# Designing a nanobody against a ribonucleotide reductase activator

The target is the anaerobic ribonucleoside-triphosphate reductase-activating protein from Bacteroidales.

Target sequence: MEESIIRVIDIVPGTSVDGPGLRTSIYVAGCRHRCAGCHNPQTWDFSQGVEMTVSDIMEVIEENGFNVTLTGGDPLYSLPAITPLVIAVAKAGYTIWLYTGFTYSRLLELPGIEKILPYIEAIVDGPFEADKRDASLHFRGSSNQRIIDVKKSLASGEVVTFEY

Starting nanobody, numbered sequentially along its chain: QVQLQESGGGLVQAGGSLRLSCAASGIIFSRFTGAWYRQTPGKQRERIAIISRRGKTVYVDSVKGRFTISRDDAKNTMYLQMNSLIPEDTAVYYCNLGLVTSGRIYNFWGRGTQVTVSS

Predicted starting complex, target first:
Amino acid sequence: MEESIIRVIDIVPGTSVDGPGLRTSIYVAGCRHRCAGCHNPQTWDFSQGVEMTVSDIMEVIEENGFNVTLTGGDPLYSLPAITPLVIAVAKAGYTIWLYTGFTYSRLLELPGIEKILPYIEAIVDGPFEADKRDASLHFRGSSNQRIIDVKKSLASGEVVTFEY
Amino acid sequence: QVQLQESGGGLVQAGGSLRLSCAASGIIFSRFTGAWYRQTPGKQRERIAIISRRGKTVYVDSVKGRFTISRDDAKNTMYLQMNSLIPEDTAVYYCNLGLVTSGRIYNFWGRGTQVTVSS
């Protein structure tokens, strides 16, 4: 396993709001693109959270025993760093959900994305948009967001979503 | 009541060696990820070495092969062996201990120790 370093804002065990069942949600620091109107750098400041090795993160995941959600700022801004974690989680037999502000068409253009897509069950894509907020949505905050079935979408070449 | 205390810094000639120590109290040291950072005036603090709870290490390229991070969990101490020092290694060196438990993050820093490498 390739060792990598990830800045982690939080790890929330046993949450039911970030995907089906109980999941360990890992909050990764960093979302430069979503902070364009930011008046201060607190949202991705390195003073928030801690740097952890992938092996130490895996120990927390295995202690909790739940499937995994990657979220936080935006994990895809740390794509090289999270790639070893995604692979390790999948090889340990856990499913992976990933939250991102990128749309699916945009994230397919990210260098290196192909290295993680086969290991991810679902991507919740798109930024939260307050004018489209809908509290009745499962696992999404606003109606513009989608729950992408990654396996089926890769196989068909078209966007396929989960229904929740 | 957590305390991290660095020692071993000082003035050294280029090509020389120093061993930094970080002694920790008030915590269960073995549960923490360890790291060494350094900072020069006017620049952001840079992580230069990290060590997992099981002893796996990662280094930045500028120190790889010259610096060795290690930990002694029985003594609650983390070390940085610094060999083949160059003037560019001059900085304040900080130890850092990080722990994520279920729902909690702990992030502790030492006060720093000055390392000055003369030509």

All structures and outcomes here are computed by a structural model, so they are plausible predictions that no measurement has confirmed.

## Step 1: R53H

Problem: What happens when histidine replaces Arg53 in the binder's CDR2?

Solution: The swap is predicted to be neutral, so the starting design remains the reference, the best design so far. Arg53 forms salt bridges with the target's Asp56 and Glu59. Histidine gives these up, but rests against both residues, hydrogen-bonds to Glu59 and keeps the backbone hydrogen bond to Asp56. A new salt bridge from binder Arg31 to target Glu63 may also compensate.

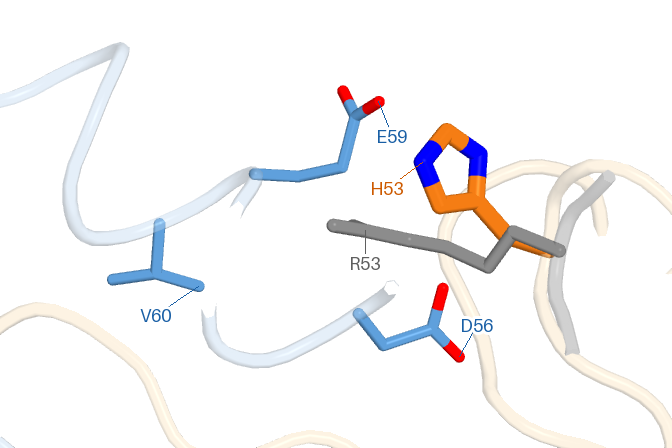
R53H beside Asp56, Glu59 and Val60, with the old side chain gray, the new one orange and these target residues blue. Each close-up shows one of several predicted models, with close polar atoms joined by dashes; the discussion ignores those that don't recur across predictions.

## Step 2: S52T

Problem: How does adding a methyl group to Ser52 in CDR2, making threonine, affect the binder?

Solution: Predicted affinity is much lower, and serine stays. Ser52 lies against the target's Thr53, whereas the threonine variant cannot be placed on the target with confidence. There may be no room for a branch so near the backbone.

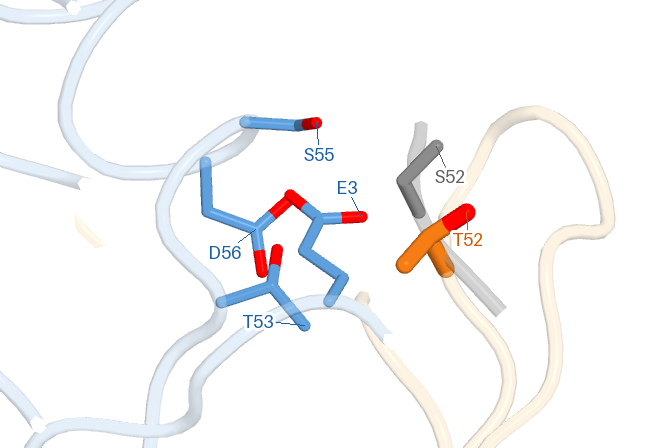
S52T with target Glu3, Thr53, Ser55 and Asp56.

## Step 3: S52N

Problem: What about asparagine at the same binder position?

Solution: This design ranks worse and is set aside. Asn52 keeps serine's contact with target Thr53 and adds a hydrogen bond to it, while binder Lys64 gains a salt bridge with target Glu2. However, binder Arg53 loses its packing and backbone hydrogen bond with target Asp56. Fitting the larger side chain seems to cost its neighbour more than the new bonds repay.

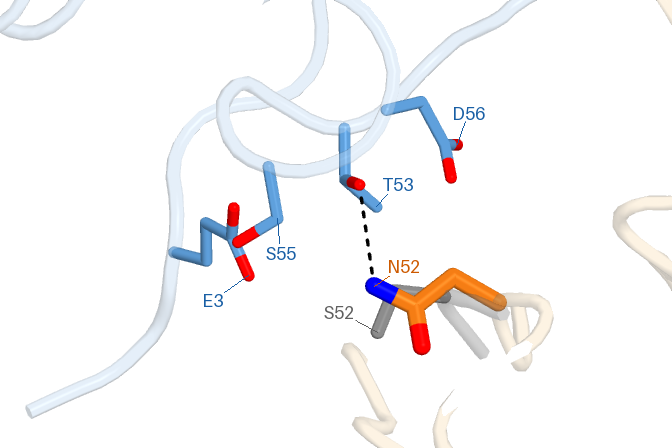
S52N with target Glu3, Thr53, Ser55 and Asp56.

## Step 4: T33L and S102P

Problem: Suppose Thr33 in CDR1 becomes leucine and Ser102 in CDR3 becomes proline. How does the pair fare?

Solution: The variant is expected to be a weaker binder, and neither swap is kept. Leu33 trades threonine's hydrogen bond to target Asp56 for packing against Met52 and Asp56. Pro102 still touches target Pro13 but lacks serine's hydrogen bond to Asn64. Elsewhere, CDR3 gains some contact while CDR2 loses some. The removal of either hydroxyl could be responsible.

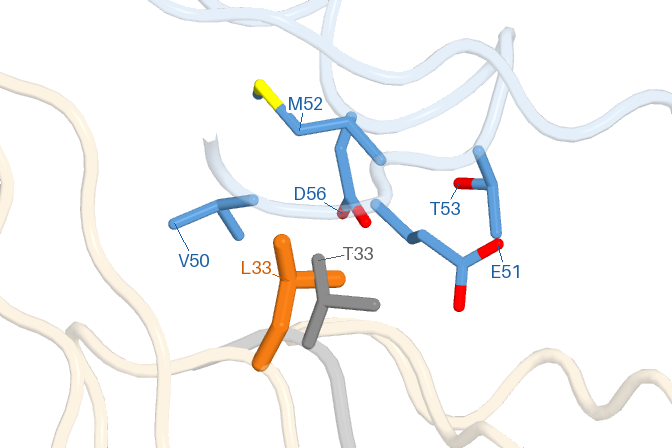
T33L near target Met52, Thr53 and Asp56.

## Step 5: S52N and K56Y

Problem: What if asparagine at binder position 52 comes with tyrosine in place of Lys56, also in CDR2?

Solution: By the model, this design is far less likely to bind, so the reference stands. In the reference, Ser52 meets target Thr53, and Lys56 only grazes Glu3 and Ser55. The variant has no reliable bound arrangement to inspect. Since S52N alone does less harm, tyrosine appears to add to the damage, at least in this pairing.

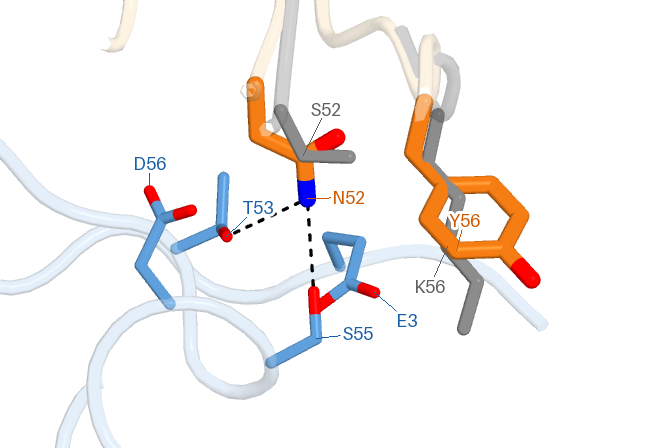
S52N and K56Y with target Glu3, Thr53, Ser55 and Asp56.

## Step 6: R54L

Problem: How does the binder respond when leucine takes the place of Arg54 in CDR2?

Solution: The swap is predicted to be deleterious and is dropped. Arg54 makes a salt bridge with target Glu59, which leucine hardly reaches. In CDR3, Val100 gains contact with target Val50 while Ser102 loses contact with target Pro13. The missing charge pair is the likeliest cause, as a hydrocarbon offers little to a carboxylate.

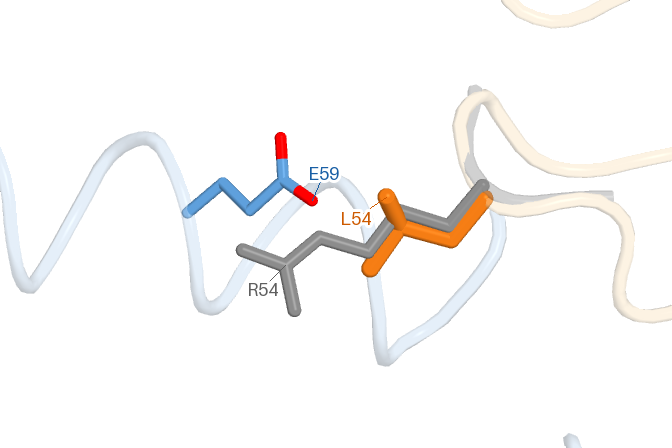
R54L beside target Glu59.

## Step 7: T101D

Problem: What follows from replacing Thr101 in CDR3 with negatively charged aspartate?

Solution: Predicted affinity is higher, and this design becomes the reference. Thr101 only brushes target Ile11, Asp101 has no lasting target contact, and binder Ser102 loses its packing against target Pro13. These contacts do not explain the gain. An effect on the loop's shape is possible, but only a guess.

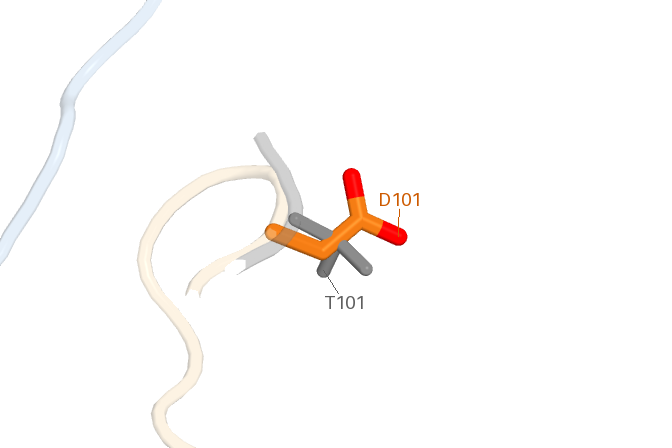
T101D, with no target residue close enough to be drawn.

## Step 8: R53A

Problem: With Asp101 in place, what does trimming the binder's Arg53 to alanine do?

Solution: The design ranks worse, and the reference is unchanged. Ala53 preserves the backbone hydrogen bond to target Asp56, but loses arginine's packing there and its salt bridges with Asp56 and Glu59, which probably accounts for the decline. Binder Ile50 also loses contact with target Glu51. Target Glu63 gains a salt bridge from binder Arg31, yet now lies near the like charge of binder Asp101.

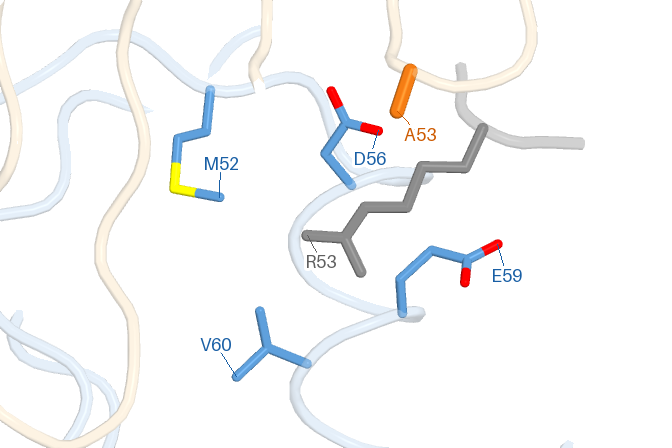
R53A with target Met52, Asp56, Glu59 and Val60.

## Step 9: I50E and S52D

Problem: What happens if CDR2 receives glutamate for Ile50 and aspartate for Ser52?

Solution: A much weaker binder is expected, and both swaps are discarded. In the reference, Ile50 sits against target Ile5, Glu51 and Thr53, and Ser52 also meets Thr53. The model finds no convincing placement for the variant. Lost hydrophobic packing and repulsion from target Glu51 and Asp56 are both plausible causes, and neither swap can be singled out.

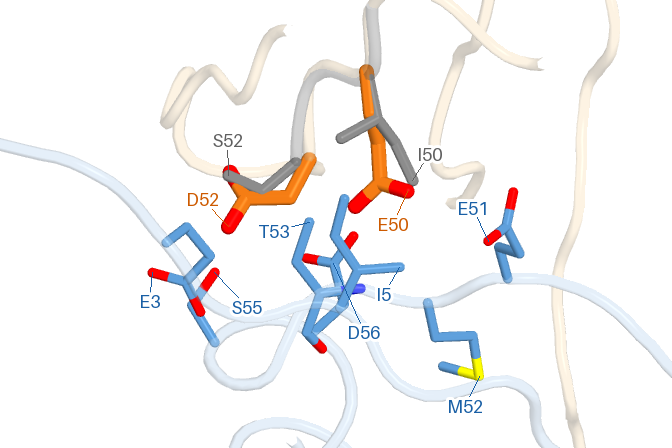
I50E and S52D overlaid on the reference pose, near target Ile5, Glu51, Thr53 and Asp56.

## Step 10: S102V

Problem: How does valine compare with serine at position 102 in CDR3?

Solution: Predicted affinity is lower, so serine remains. In this reference Ser102 only skims target Ile11 and Pro13, while valine settles against Pro13. That added contact does not explain the loss. Serine's hydroxyl can reach target Asn64, as it does in the starting design, so the position may prefer a small polar residue.

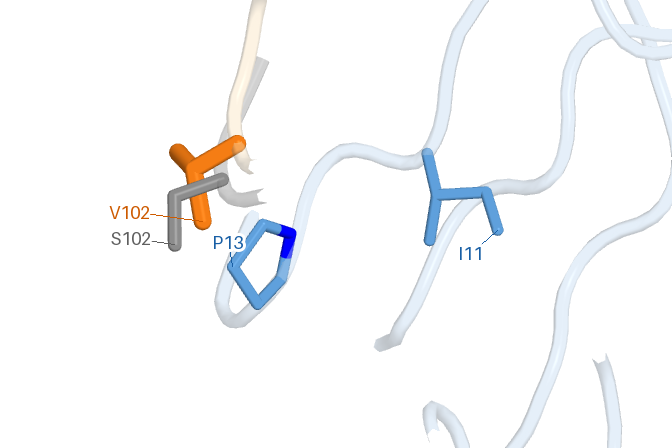
S102V beside target Ile11 and Pro13.

## Step 11: R53Y and G103Y

Problem: What is the effect of putting tyrosine at both Arg53 in CDR2 and Gly103 in CDR3?

Solution: The pair ranks far worse and is not carried forward. Tyr53 lies against target Asp56 and Glu59 without arginine's salt bridges or backbone hydrogen bond. Tyr103 loses glycine's backbone-to-backbone hydrogen bond with target Ile11 and finds no steady partner. Binder Ser102 regains its contacts with target Pro13 and Asn64, evidently without making up the difference. Bulky rings may disturb the backbone's fit at either site.

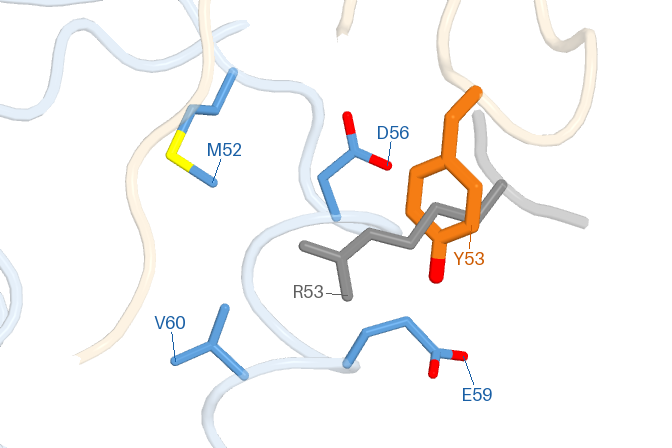
R53Y with target Met52, Asp56, Glu59 and Val60.

## Step 12: R53A and V58I

Problem: What if alanine at binder position 53 is combined with isoleucine for Val58, further along CDR2?

Solution: The combination is predicted to be beneficial, and both swaps enter the reference. Ile58 keeps valine's packing against target Glu3 and Ile5 and extends it to Ser4. Ala53 retains only the backbone hydrogen bond to target Asp56. Binder Thr33 gains contact with target Met52, binder Arg54 loses packing against target Glu59, and target Glu63 again pairs with binder Arg31 while lying near Asp101.

R53A alone ranks worse against the same reference, so V58I makes the difference here, probably by covering more of the target's N-terminal segment.

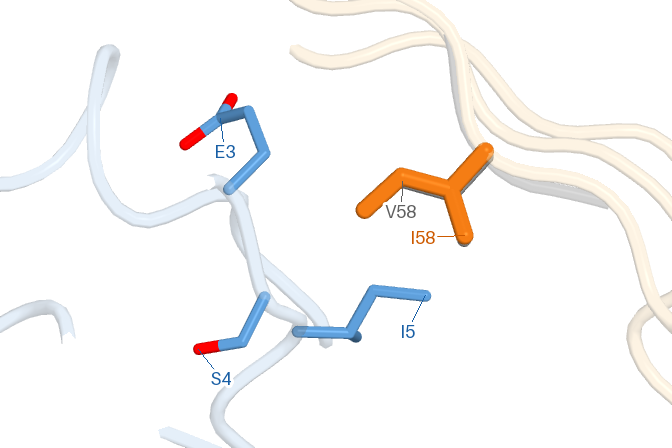
V58I beside target Glu3, Ser4 and Ile5.

## Step 13: G98D

Problem: How does the design fare with aspartate instead of Gly98, near the start of CDR3?

Solution: The model rates it far less likely to bind, and glycine is retained. Gly98 makes only glancing contact with target Val50, and the variant's position on the target is too uncertain to interpret. A side chain here may crowd the interface, reshape the loop or bring negative charge too near target Glu51.

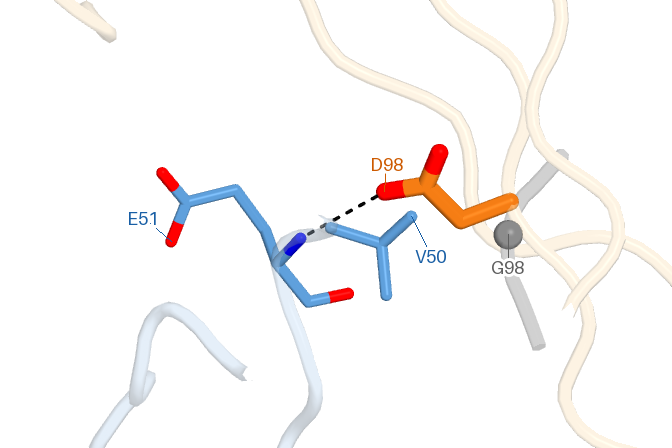
G98D with target Val50 and Glu51.

## Step 14: T33I

Problem: Isoleucine branches as threonine does, but is larger and nonpolar. What does it do at position 33 in CDR1?

Solution: Predicted affinity is far lower, so threonine stays. Thr33 both touches target Met52 and hydrogen-bonds to Asp56, while isoleucine yields no dependable complex. The site probably needs a compact side chain with a hydroxyl for that carboxylate. Step 4 agrees, although leucine is not tested alone there.

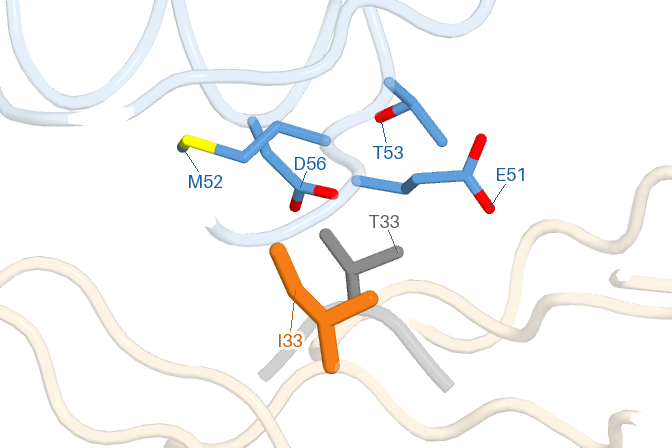
T33I with target Glu51, Met52, Thr53 and Asp56.

## Step 15: I105N

Problem: What comes of exchanging Ile105 in CDR3 for polar asparagine?

Solution: The result is expected to be a weaker binder and is not kept. Ile105 lightly touches target Ile9, Asp10 and Val50, whereas asparagine hydrogen-bonds to the backbone of Ile9. An amide must shed water to make such a bond, so the exchange may be worth less than even loose hydrophobic cover.

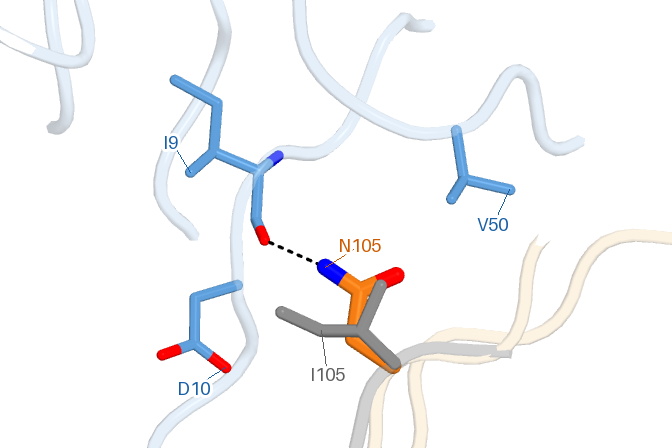
I105N near target Ile9, Asp10 and Val50.

## Step 16: L99R

Problem: What happens when positively charged arginine replaces Leu99 in CDR3?

Solution: The design ranks better and becomes the reference. Leu99 scarcely meets target Val50 and Met52, so there is little packing to lose. Arg99 reaches Glu63 on the target's acidic helix and forms a salt bridge, the likely source of the gain. Its charge may also ease the repulsion between that glutamate and binder Asp101.

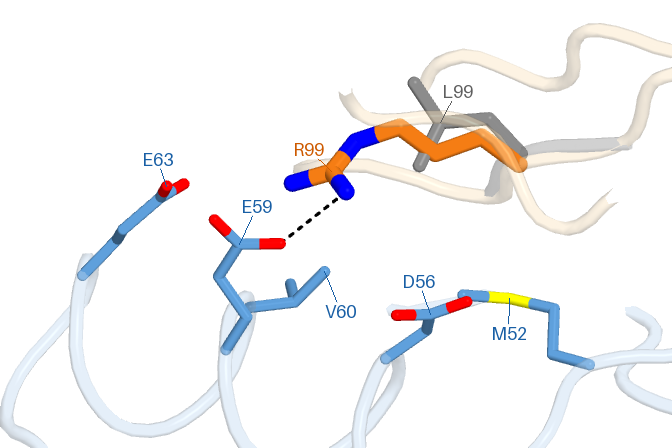
L99R with target Met52, Asp56, Glu59, Val60 and Glu63.

## What this target wants from a binder

The best design overall carries R53A, V58I, L99R and T101D, and ranks far better than the start, with a confidently predicted interface.

Final sequence: QVQLQESGGGLVQAGGSLRLSCAASGIIFSRFTGAWYRQTPGKQRERIAIISARGKTIYVDSVKGRFTISRDDAKNTMYLQMNSLIPEDTAVYYCNLGRVDSGRIYNFWGRGTQVTVSS

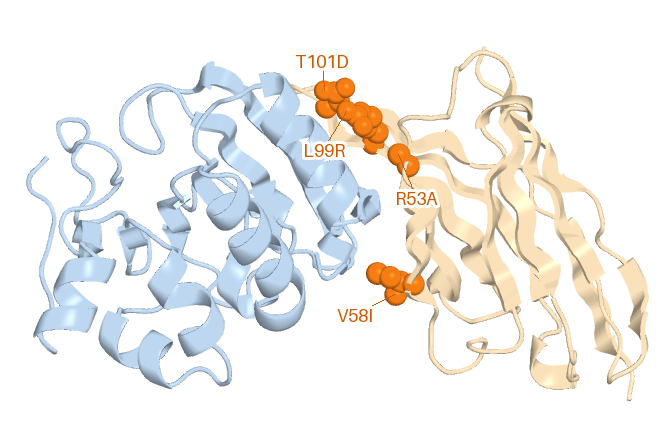
The whole final complex, with the target pale blue, the binder pale orange and the side chains that differ from the start as orange spheres.

Along the target's acidic helix, the predictions favor positive charges and hydrogen-bond donors: binder Arg31 and Arg99 for Glu63, and the Thr33 hydroxyl and the backbone at position 53 for Asp56. They prefer arginine to leucine at binder position 54, and small, unbranched serine at 52. Alanine at 53 comes along with Ile58 and is not favored alone.

Against the target's strands and N-terminus, they favor hydrophobic side chains at binder positions 50, 58, 100 and 105, while framework Tyr37 and Arg47 engage target Glu51. In CDR3, they support keeping polar Ser102 for target Asn64 and Gly103 for the backbone of target Ile11.

The predictions argue against extra bulk at binder position 52, larger nonpolar residues at 33 and 102, and acids at 98 or at 50 and 52 together. The favored new acid, Asp101, helps for reasons the contacts leave unexplained.